Sequence Changes in a Nanobody Against a DUF4286 Family Protein

The target is a DUF4286 family protein from Chitinophagaceae, and the binder is a nanobody. Residues are numbered sequentially along each chain as shown.

Target sequence: MLIYNITMQAEWQIHDAWLLWMYETYLPYAMESGCFEKYQLVQLLETDDSEGPTYALQLYAQSKADYNRYLELYLPQIEHQSLEKWEGSLVSFATLMQVVE
Starting nanobody, the first baseline: QVQLVESGGGLVQAGGSLRLSCAASGFTSSRTVTHWYRQAPGKEREWVAAITNRGGSTHYADSVKGRFTISRDNAKNTVYLQMNSLKPEDTAVYYCNVDEIDDSLRPYPYWGQGTQVTVSS

In silico complex, binder last:
Amino acid sequence: MLIYNITMQAEWQIHDAWLLWMYETYLPYAMESGCFEKYQLVQLLETDDSEGPTYALQLYAQSKADYNRYLELYLPQIEHQSLEKWEGSLVSFATLMQVVE
Amino acid sequence: QVQLVESGGGLVQAGGSLRLSCAASGFTSSRTVTHWYRQAPGKEREWVAAITNRGGSTHYADSVKGRFTISRDNAKNTVYLQMNSLKPEDTAVYYCNVDEIDDSLRPYPYWGQGTQVTVSS
């Protein structure tokens, strides 16, 4: 089981609009790709939130093949829309993780 | 109106080969992702392989990697699944599935009716 973890900081100015977009657009798109079994969207606590809150989206893939096809076939479109919509007001980075237990 | 028609299924002995076809028509988006899925009796539907509409990247489930090859003939709007070294465990109804990705970023999954593949021992 792999976790595609995306850490995102949204400036306070865009936060409500961005969170709505996550629920209405990003999450349905990612889950309807069929690459992931489930997700969690969590907010990081005890972080510097002076510019905005930080969230982690965890997308659970059964296999490396599922993760790879998402990255190549589905991810570019949503990344492009995200950059156009939020520009520098959203900062993100991703980490691929393996479930240990 | 979008239509997907699978063909090429049948009965084959273990170790044999089949080629499935998915003929597609009526798509309006410039970007589609075509999948093959399969469903054996009493089991959940399982992803098998994927290809983009421009013959780009191919992806395979671990259970078929090295035995199955997905390909595309853009002139015919047809996607193929070449299945080699078939095993009884490959027995299933095989479904063509197409995600049409537009500017709204909502996949619009279209499903064919399926074609039966039976691999005898």

Every structure and every effect on binding described here is a computed estimate from a prediction model, plausible perhaps, but not measured.

1. The first candidate combines G55R in CDR2 with D99K and S104D in CDR3. In the baseline, G55 has no steady contact with the target, D99 hydrogen-bonds to the target's Y74, and S104 only grazes T25. The modelled interface deteriorates, and the baseline stands. The model gives no dependable pose, so the new contacts cannot be read. D99K replaces a negative side chain with a longer, positive one at a position that was bonded to Y74, which may be part of the cause.

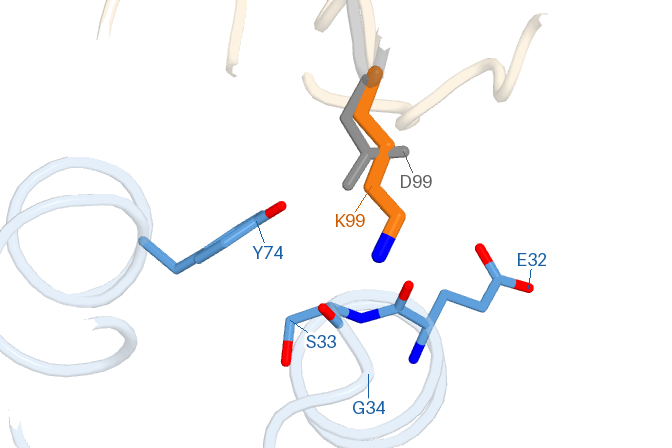
D99K laid onto the earlier design's pose, with the old side chain gray, the new one orange and the target's E32, S33, G34 and Y74 blue. In every panel, a dashed line is a polar contact in that particular model; the text counts only contacts that most of the models share.

2. The next candidate carries R31H in CDR1 and I51M in CDR2. R31 lies only at the fringe of the target's L73 and Q77, and I51 makes no steady contact. The modelled interface improves, and both mutations enter the baseline. H31 now hydrogen-bonds to Q77 and rests against it, while M51 just reaches L73. The polar, aromatic ring of histidine probably suits Q77 better than arginine's long charged chain, although the share owed to M51 is unknown.

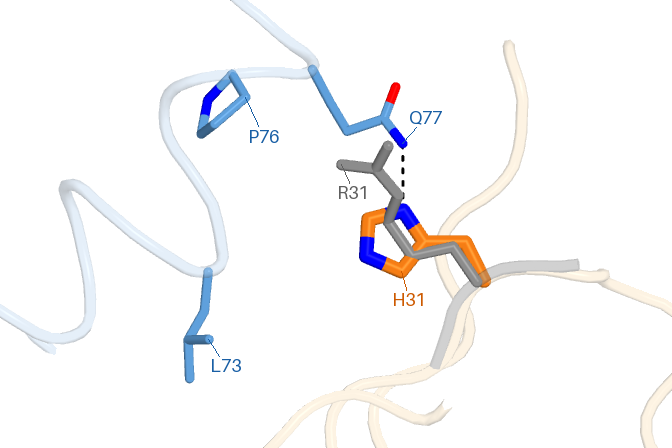
R31H beside the target's L73, P76 and Q77.

3. This candidate joins H31R, which restores the starting residue, to D99Q and D103L in CDR3. H31 bonds to the target's Q77, D99 bonds to Y74, and D103 uses its backbone to hydrogen-bond to Q81. The modelled interface deteriorates severely, and the baseline is kept. No reliable pose emerges. Since the starting design already tolerated R31, so large a fall probably involves the other two mutations or the combination.

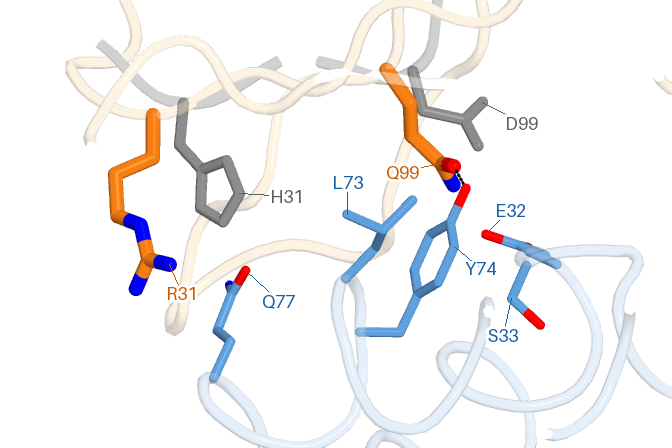
D99Q and H31R near the target's E32, S33, L73, Y74 and Q77.

4. Here V33L in CDR1, R54D in CDR2 and L105F in CDR3 are made together. V33 sits against the target's L73 and Y74, R54 brushes Q77, and L105 nestles among Y29, Q77, I78 and Q81. The modelled interface deteriorates greatly, and the candidate is dropped. Its contacts cannot be trusted. Both V33L and L105F enlarge side chains that already have close neighbours, so crowding is one possible reason.

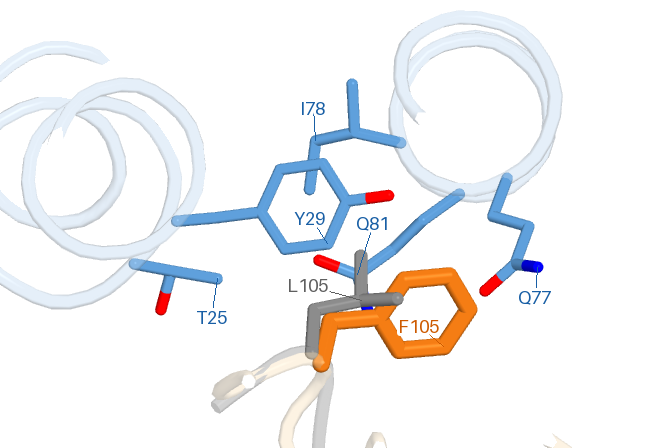
L105F near the target's T25, Y29, Q77, I78 and Q81.

5. V33L returns, now with H35I in CDR1 and H59E in CDR2. V33 touches the target's L73 and Y74, and H35 hydrogen-bonds to Y74. H59 lies across N68, R69, E72 and L73 and also hydrogen-bonds to E72. Again the modelled interface deteriorates by a wide margin, leaving the baseline unchanged. With no settled pose, the three effects cannot be separated, but H59E does place a negative charge where the binder had been bonded to the negative E72.

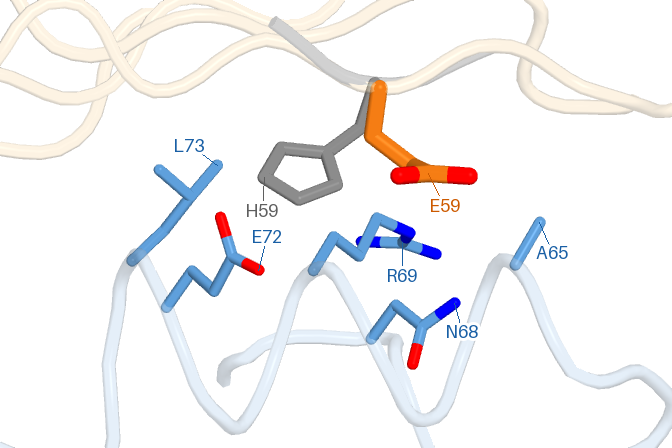
H59E laid onto the earlier design's pose, near the target's A65, N68, R69, E72 and L73.

6. This candidate has V33I in CDR1, A50P in CDR2 and I101R in CDR3. V33 meets the target's L73 and Y74, A50 skims R69 and L73, and I101 lies against Y74. The result is a much deteriorated modelled interface, and none of the mutations is retained. The model commits to no pose. I101R exchanges a greasy side chain for a charged one beside an aromatic ring, a plausible but unproven contributor.

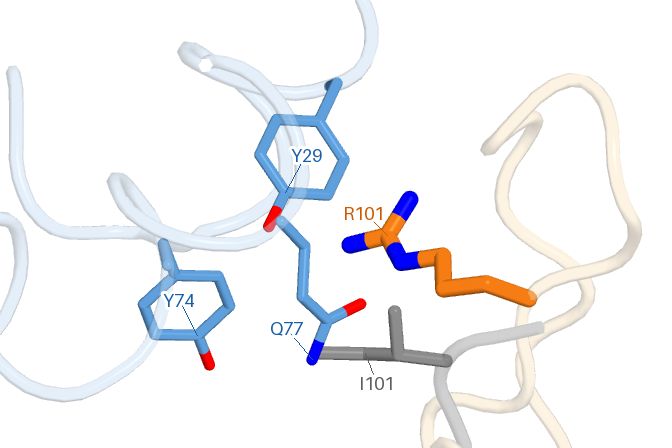
I101R near the target's Y29, Y74 and Q77.

7. T52G and G55R in CDR2 are combined with D99Q in CDR3. T52 rests on the target's L73, G55 touches nothing steadily, and D99 hydrogen-bonds to Y74. The modelled interface improves, and all three mutations join the baseline. G52 keeps only a slight touch on L73, and R55 still finds no steady partner. Q99 retains the bond to Y74, lies against that ring, and adds a hydrogen bond from its side chain to the backbone of E32; H35 also regains contact with R69. Glutamine's longer, uncharged side chain likely helps it serve both target residues.

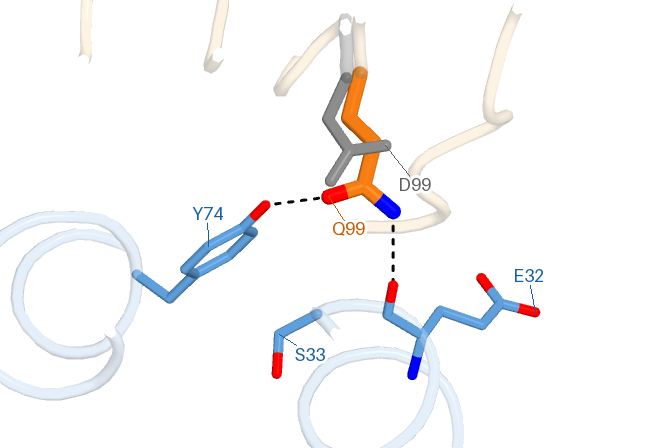
D99Q near the target's E32, S33 and Y74.

8. T32I in CDR1 is paired with S104D in CDR3. T32 has no steady contact, and S104 lies at the edge of the target's T25. The modelled interface is essentially unchanged, and the baseline stays as it was. I32 remains without a steady contact, while D104 lightly touches both T25 and Q81. Against that, H35 loses its contact with R69, and D103 loses its backbone bond to Q81. These small gains and losses may roughly cancel.

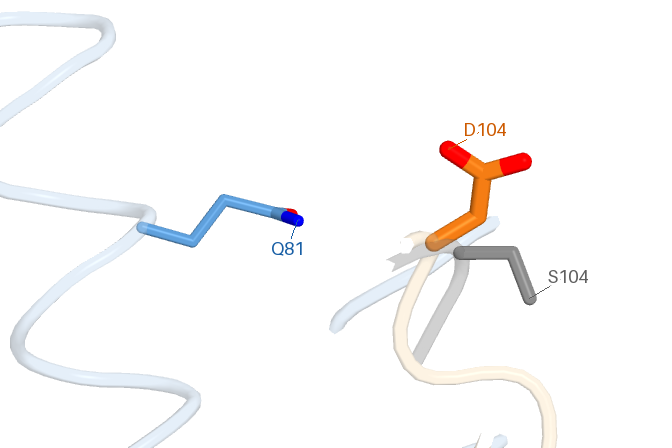
S104D near the target's Q81.

9. M51I and G52T in CDR2, both returns to the starting residues, accompany Q99N in CDR3. M51 and G52 each make only light contact with the target's L73, whereas Q99 bonds to Y74 and to the backbone of E32. The modelled interface deteriorates sharply, and the candidate is set aside. The pose is unresolved. Asparagine has the same amide group as glutamine on a shorter side chain, so lost reach is a reasonable suspicion.

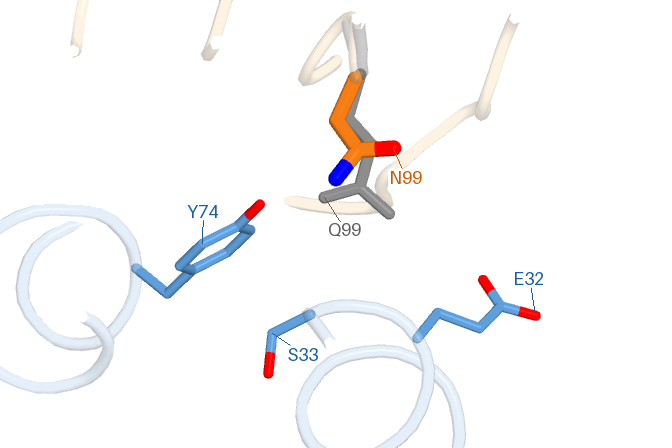
Q99N laid onto the earlier design's pose, near the target's E32, S33 and Y74.

10. H59F in CDR2 is combined with I101H and D103N in CDR3. H59 covers the target's N68, R69, E72 and L73 and hydrogen-bonds to E72; I101 sits on Y74; the backbone of D103 bonds to Q81. The modelled interface deteriorates heavily, so the baseline persists. No trustworthy contacts replace the old ones. Phenylalanine keeps an aromatic ring at position 59 but cannot hydrogen-bond through its side chain to E72, which may account for some of the loss.

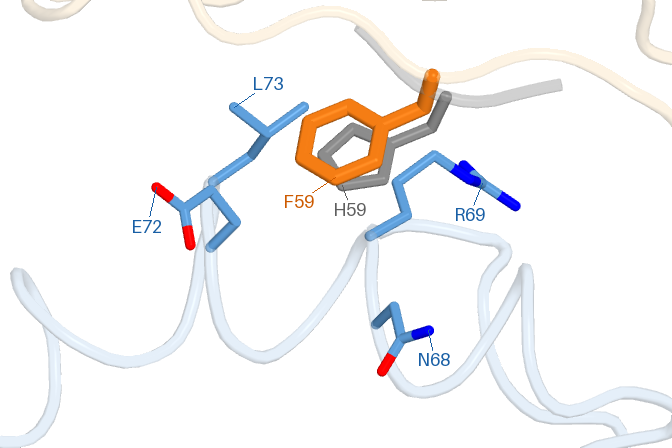
H59F near the target's N68, R69, E72 and L73.

11. Three CDR3 mutations come together: D102P, S104D and P109N. D102 and P109 have no steady contact with the target, and S104 only skirts T25. The modelled interface improves, and the trio becomes part of the baseline. P102 and N109 still make no steady contact, D104 grazes T25 and Q81, and H35 loses its contact with R69. The contacts do not explain the gain, nor do they show which mutation matters.

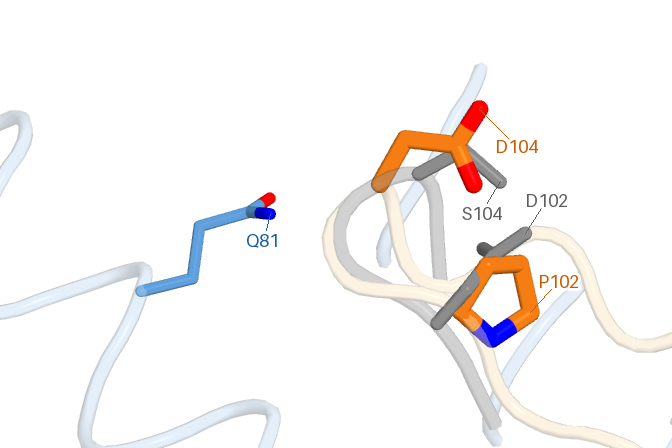
S104D and D102P near the target's Q81.

12. H31Y in CDR1 is joined by A50E and S57H in CDR2. H31 bonds to the target's Q77, A50 only skims R69 and L73, and S57 hydrogen-bonds to E72. The modelled interface deteriorates, and the baseline is retained. Yet new contacts are plentiful: Y31 lies on P76, E50 forms a salt bridge with R69, and H57 covers A65, N68 and E72. The pose shifts, bringing the backbones of N53 and R54 into hydrogen bonds with E72 and R55 onto L71. In exchange, V33 loses Y74, H35 loses its bond to Y74, and W47 loses A65. The new contacts apparently do not repay those losses.

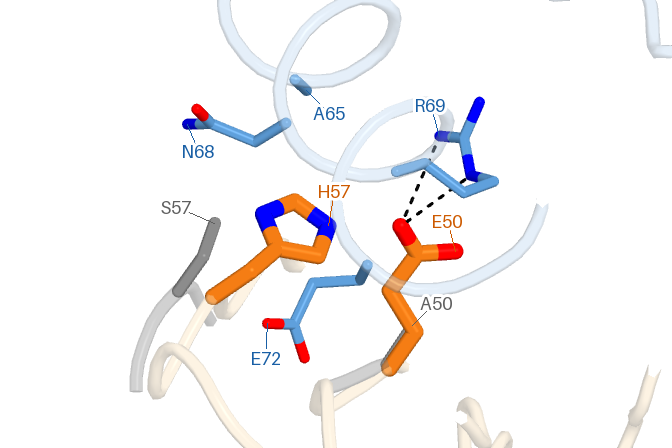
S57H and A50E, with the old binder laid onto the new pose, near the target's A65, N68, R69 and E72.

13. M51F in CDR2 is tested with D104K and L105M in CDR3. M51 lightly touches the target's L73, D104 grazes T25 and Q81, and L105 fills the space among Y29, Q77, I78 and Q81. The modelled interface deteriorates drastically, and no mutation is carried forward. There is no firm pose to interpret. Methionine is greasy like leucine but longer and more flexible, so it may fill that space less well.

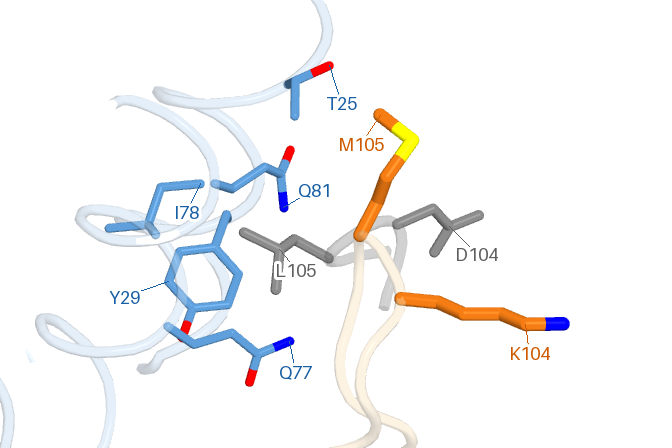
L105M and D104K near the target's T25, Y29, Q77, I78 and Q81.

14. This candidate contains H31S in CDR1, M51I in CDR2 and R106E in CDR3. H31 bonds to the target's Q77, M51 brushes L73, and R106 lies loosely near E24 and T25. The modelled interface deteriorates very strongly, and the baseline remains. The pose moves: S31 makes only slight contact with E32, I51 and E106 have no steady contact, and S57 loses its bond to E72, though I101 gains Y29. R106E also replaces a positive charge near E24 with a negative one, which is probably unfavourable.

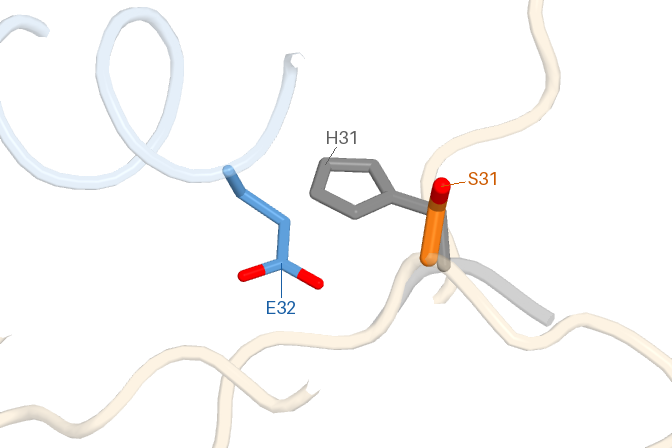
H31S, with the old binder laid onto the new pose, near the target's E32.

15. S57L in CDR2 is combined with D104G and L105M in CDR3. S57 hydrogen-bonds to the target's E72, D104 makes faint contact with T25 and Q81, and L105 is surrounded by Y29, Q77, I78 and Q81. The modelled interface deteriorates profoundly, and the candidate is rejected. Its pose is too uncertain to read. S57L removes the hydroxyl group and puts a greasy side chain by the charged E72, a likely but not isolated drawback.

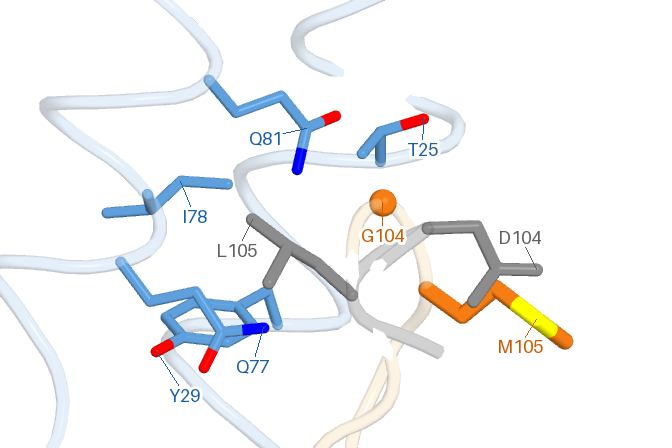
L105M and D104G near the target's T25, Y29, Q77, I78 and Q81.

16. A50S in CDR2 is paired with P107S in CDR3. A50 lightly meets the target's R69 and L73, while P107 rests on Y29. The modelled interface deteriorates by a large amount, so the baseline holds. S50 keeps the same light contacts, but S107 gives up Y29 for a glancing touch on E32; the pose shifts, and S57 loses its bond to E72. Serine's smaller, polar side chain probably suits Y29 less well than proline.

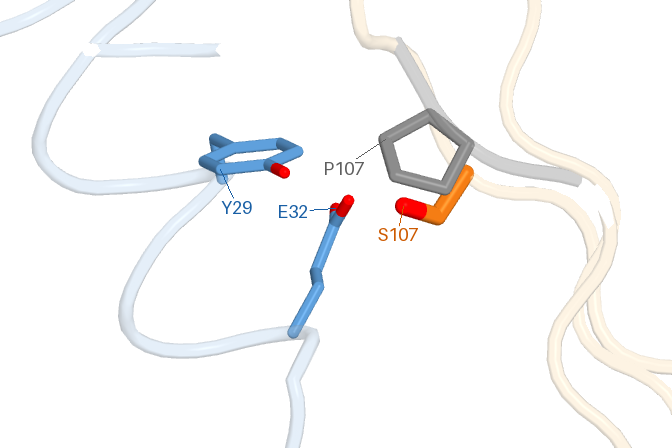
P107S near the target's Y29 and E32.

17. Two CDR3 mutations are made together, Q99N and L105F. Q99 bonds to the target's Y74 and to the backbone of E32, and L105 contacts Y29, Q77, I78 and Q81. The modelled interface deteriorates severely, and neither mutation is kept. F105 nevertheless touches the same four residues, and I101 gains Y29. N99 stays bonded to Y74 but loses the backbone of E32, consistent with its shorter side chain. That one lost bond may not explain the whole fall.

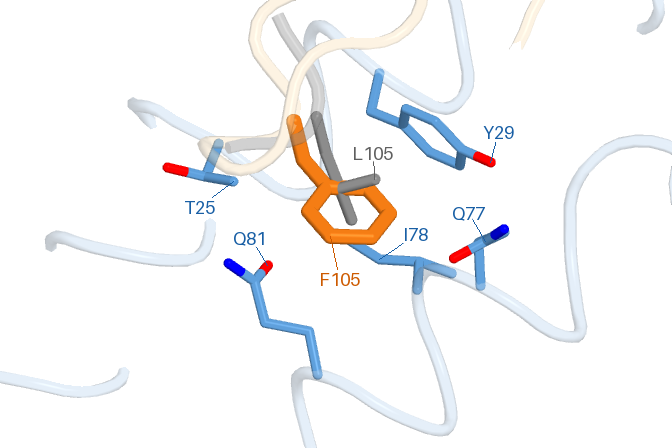
L105F near the target's T25, Y29, Q77, I78 and Q81.

18. D103E, D104S and P107E all lie in CDR3. The backbone of D103 bonds to the target's Q81, D104 grazes T25 and Q81, and P107 sits on Y29. The modelled interface deteriorates markedly, and the baseline is unchanged. No pose is secure enough to show new contacts. P107E brings a negative charge close to the target's E32, so repulsion is a possible factor.

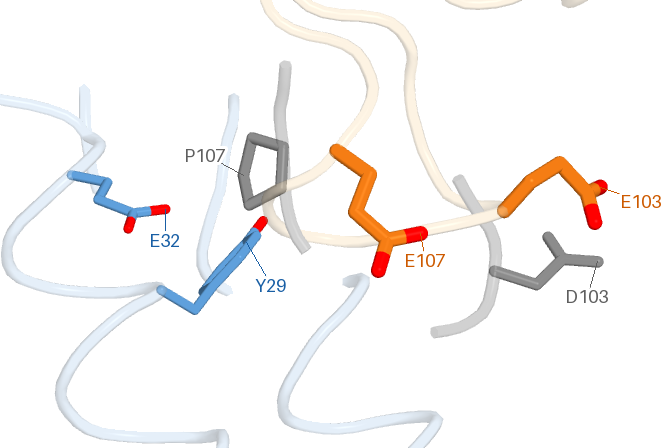
D103E and P107E near the target's Y29 and E32.

The overall best is therefore candidate 11, whose modelled interface is much improved over the starting design. It carries R31H + I51M + T52G + G55R + D99Q + D102P + S104D + P109N.

Final nanobody sequence: QVQLVESGGGLVQAGGSLRLSCAASGFTSSHTVTHWYRQAPGKEREWVAAMGNRRGSTHYADSVKGRFTISRDNAKNTVYLQMNSLKPEDTAVYYCNVQEIPDDLRPYNYWGQGTQVTVSS

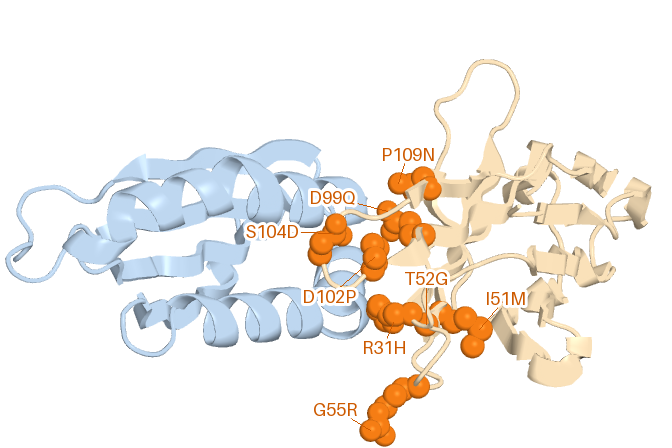
The whole final complex, with the target pale blue, the binder pale orange and the side chains that differ from the start shown as orange spheres.

What this target wants from a binder, as far as the predictions go, is a close match to two helical stretches, one around Y29 and E32 and the other running from A65 to Q81. In CDR3, they favor a side chain at position 99 that can hydrogen-bond to both Y74 and the backbone of E32. Glutamine does this; lysine and the shorter asparagine appear only in losing candidates. Leucine at 105 fits among Y29, Q77, I78 and Q81, and both phenylalanine and methionine accompany large losses, so greasiness alone seems insufficient. Isoleucine at 101, against Y74, and proline at 107, against Y29, are also best left alone on present evidence.

In CDR1 and CDR2, the predictions favor histidine at 31 for Q77, a compact valine at 33 for L73 and Y74, histidine at 35 for Y74, and histidine at 59 for E72 and its neighbours. Serine at 57 offers a small polar contact to E72. W47, which lies on A65 and R69, is never varied, so its importance is untested. At 103, every replacement tried coincides with a large loss, although the aspartate's contact with Q81 comes from its backbone; the contacts alone do not show why its side chain matters.

The predictions advise against negative side chains facing E24, E32 or E72, and against trading the central contacts for new ones at the edge, even a salt bridge to R69. Positions 55, 102 and 109 accept change without steady contact, and 104 accepts aspartate. Most mutations were tested in company, so these are preferences to check one at a time, not settled rules.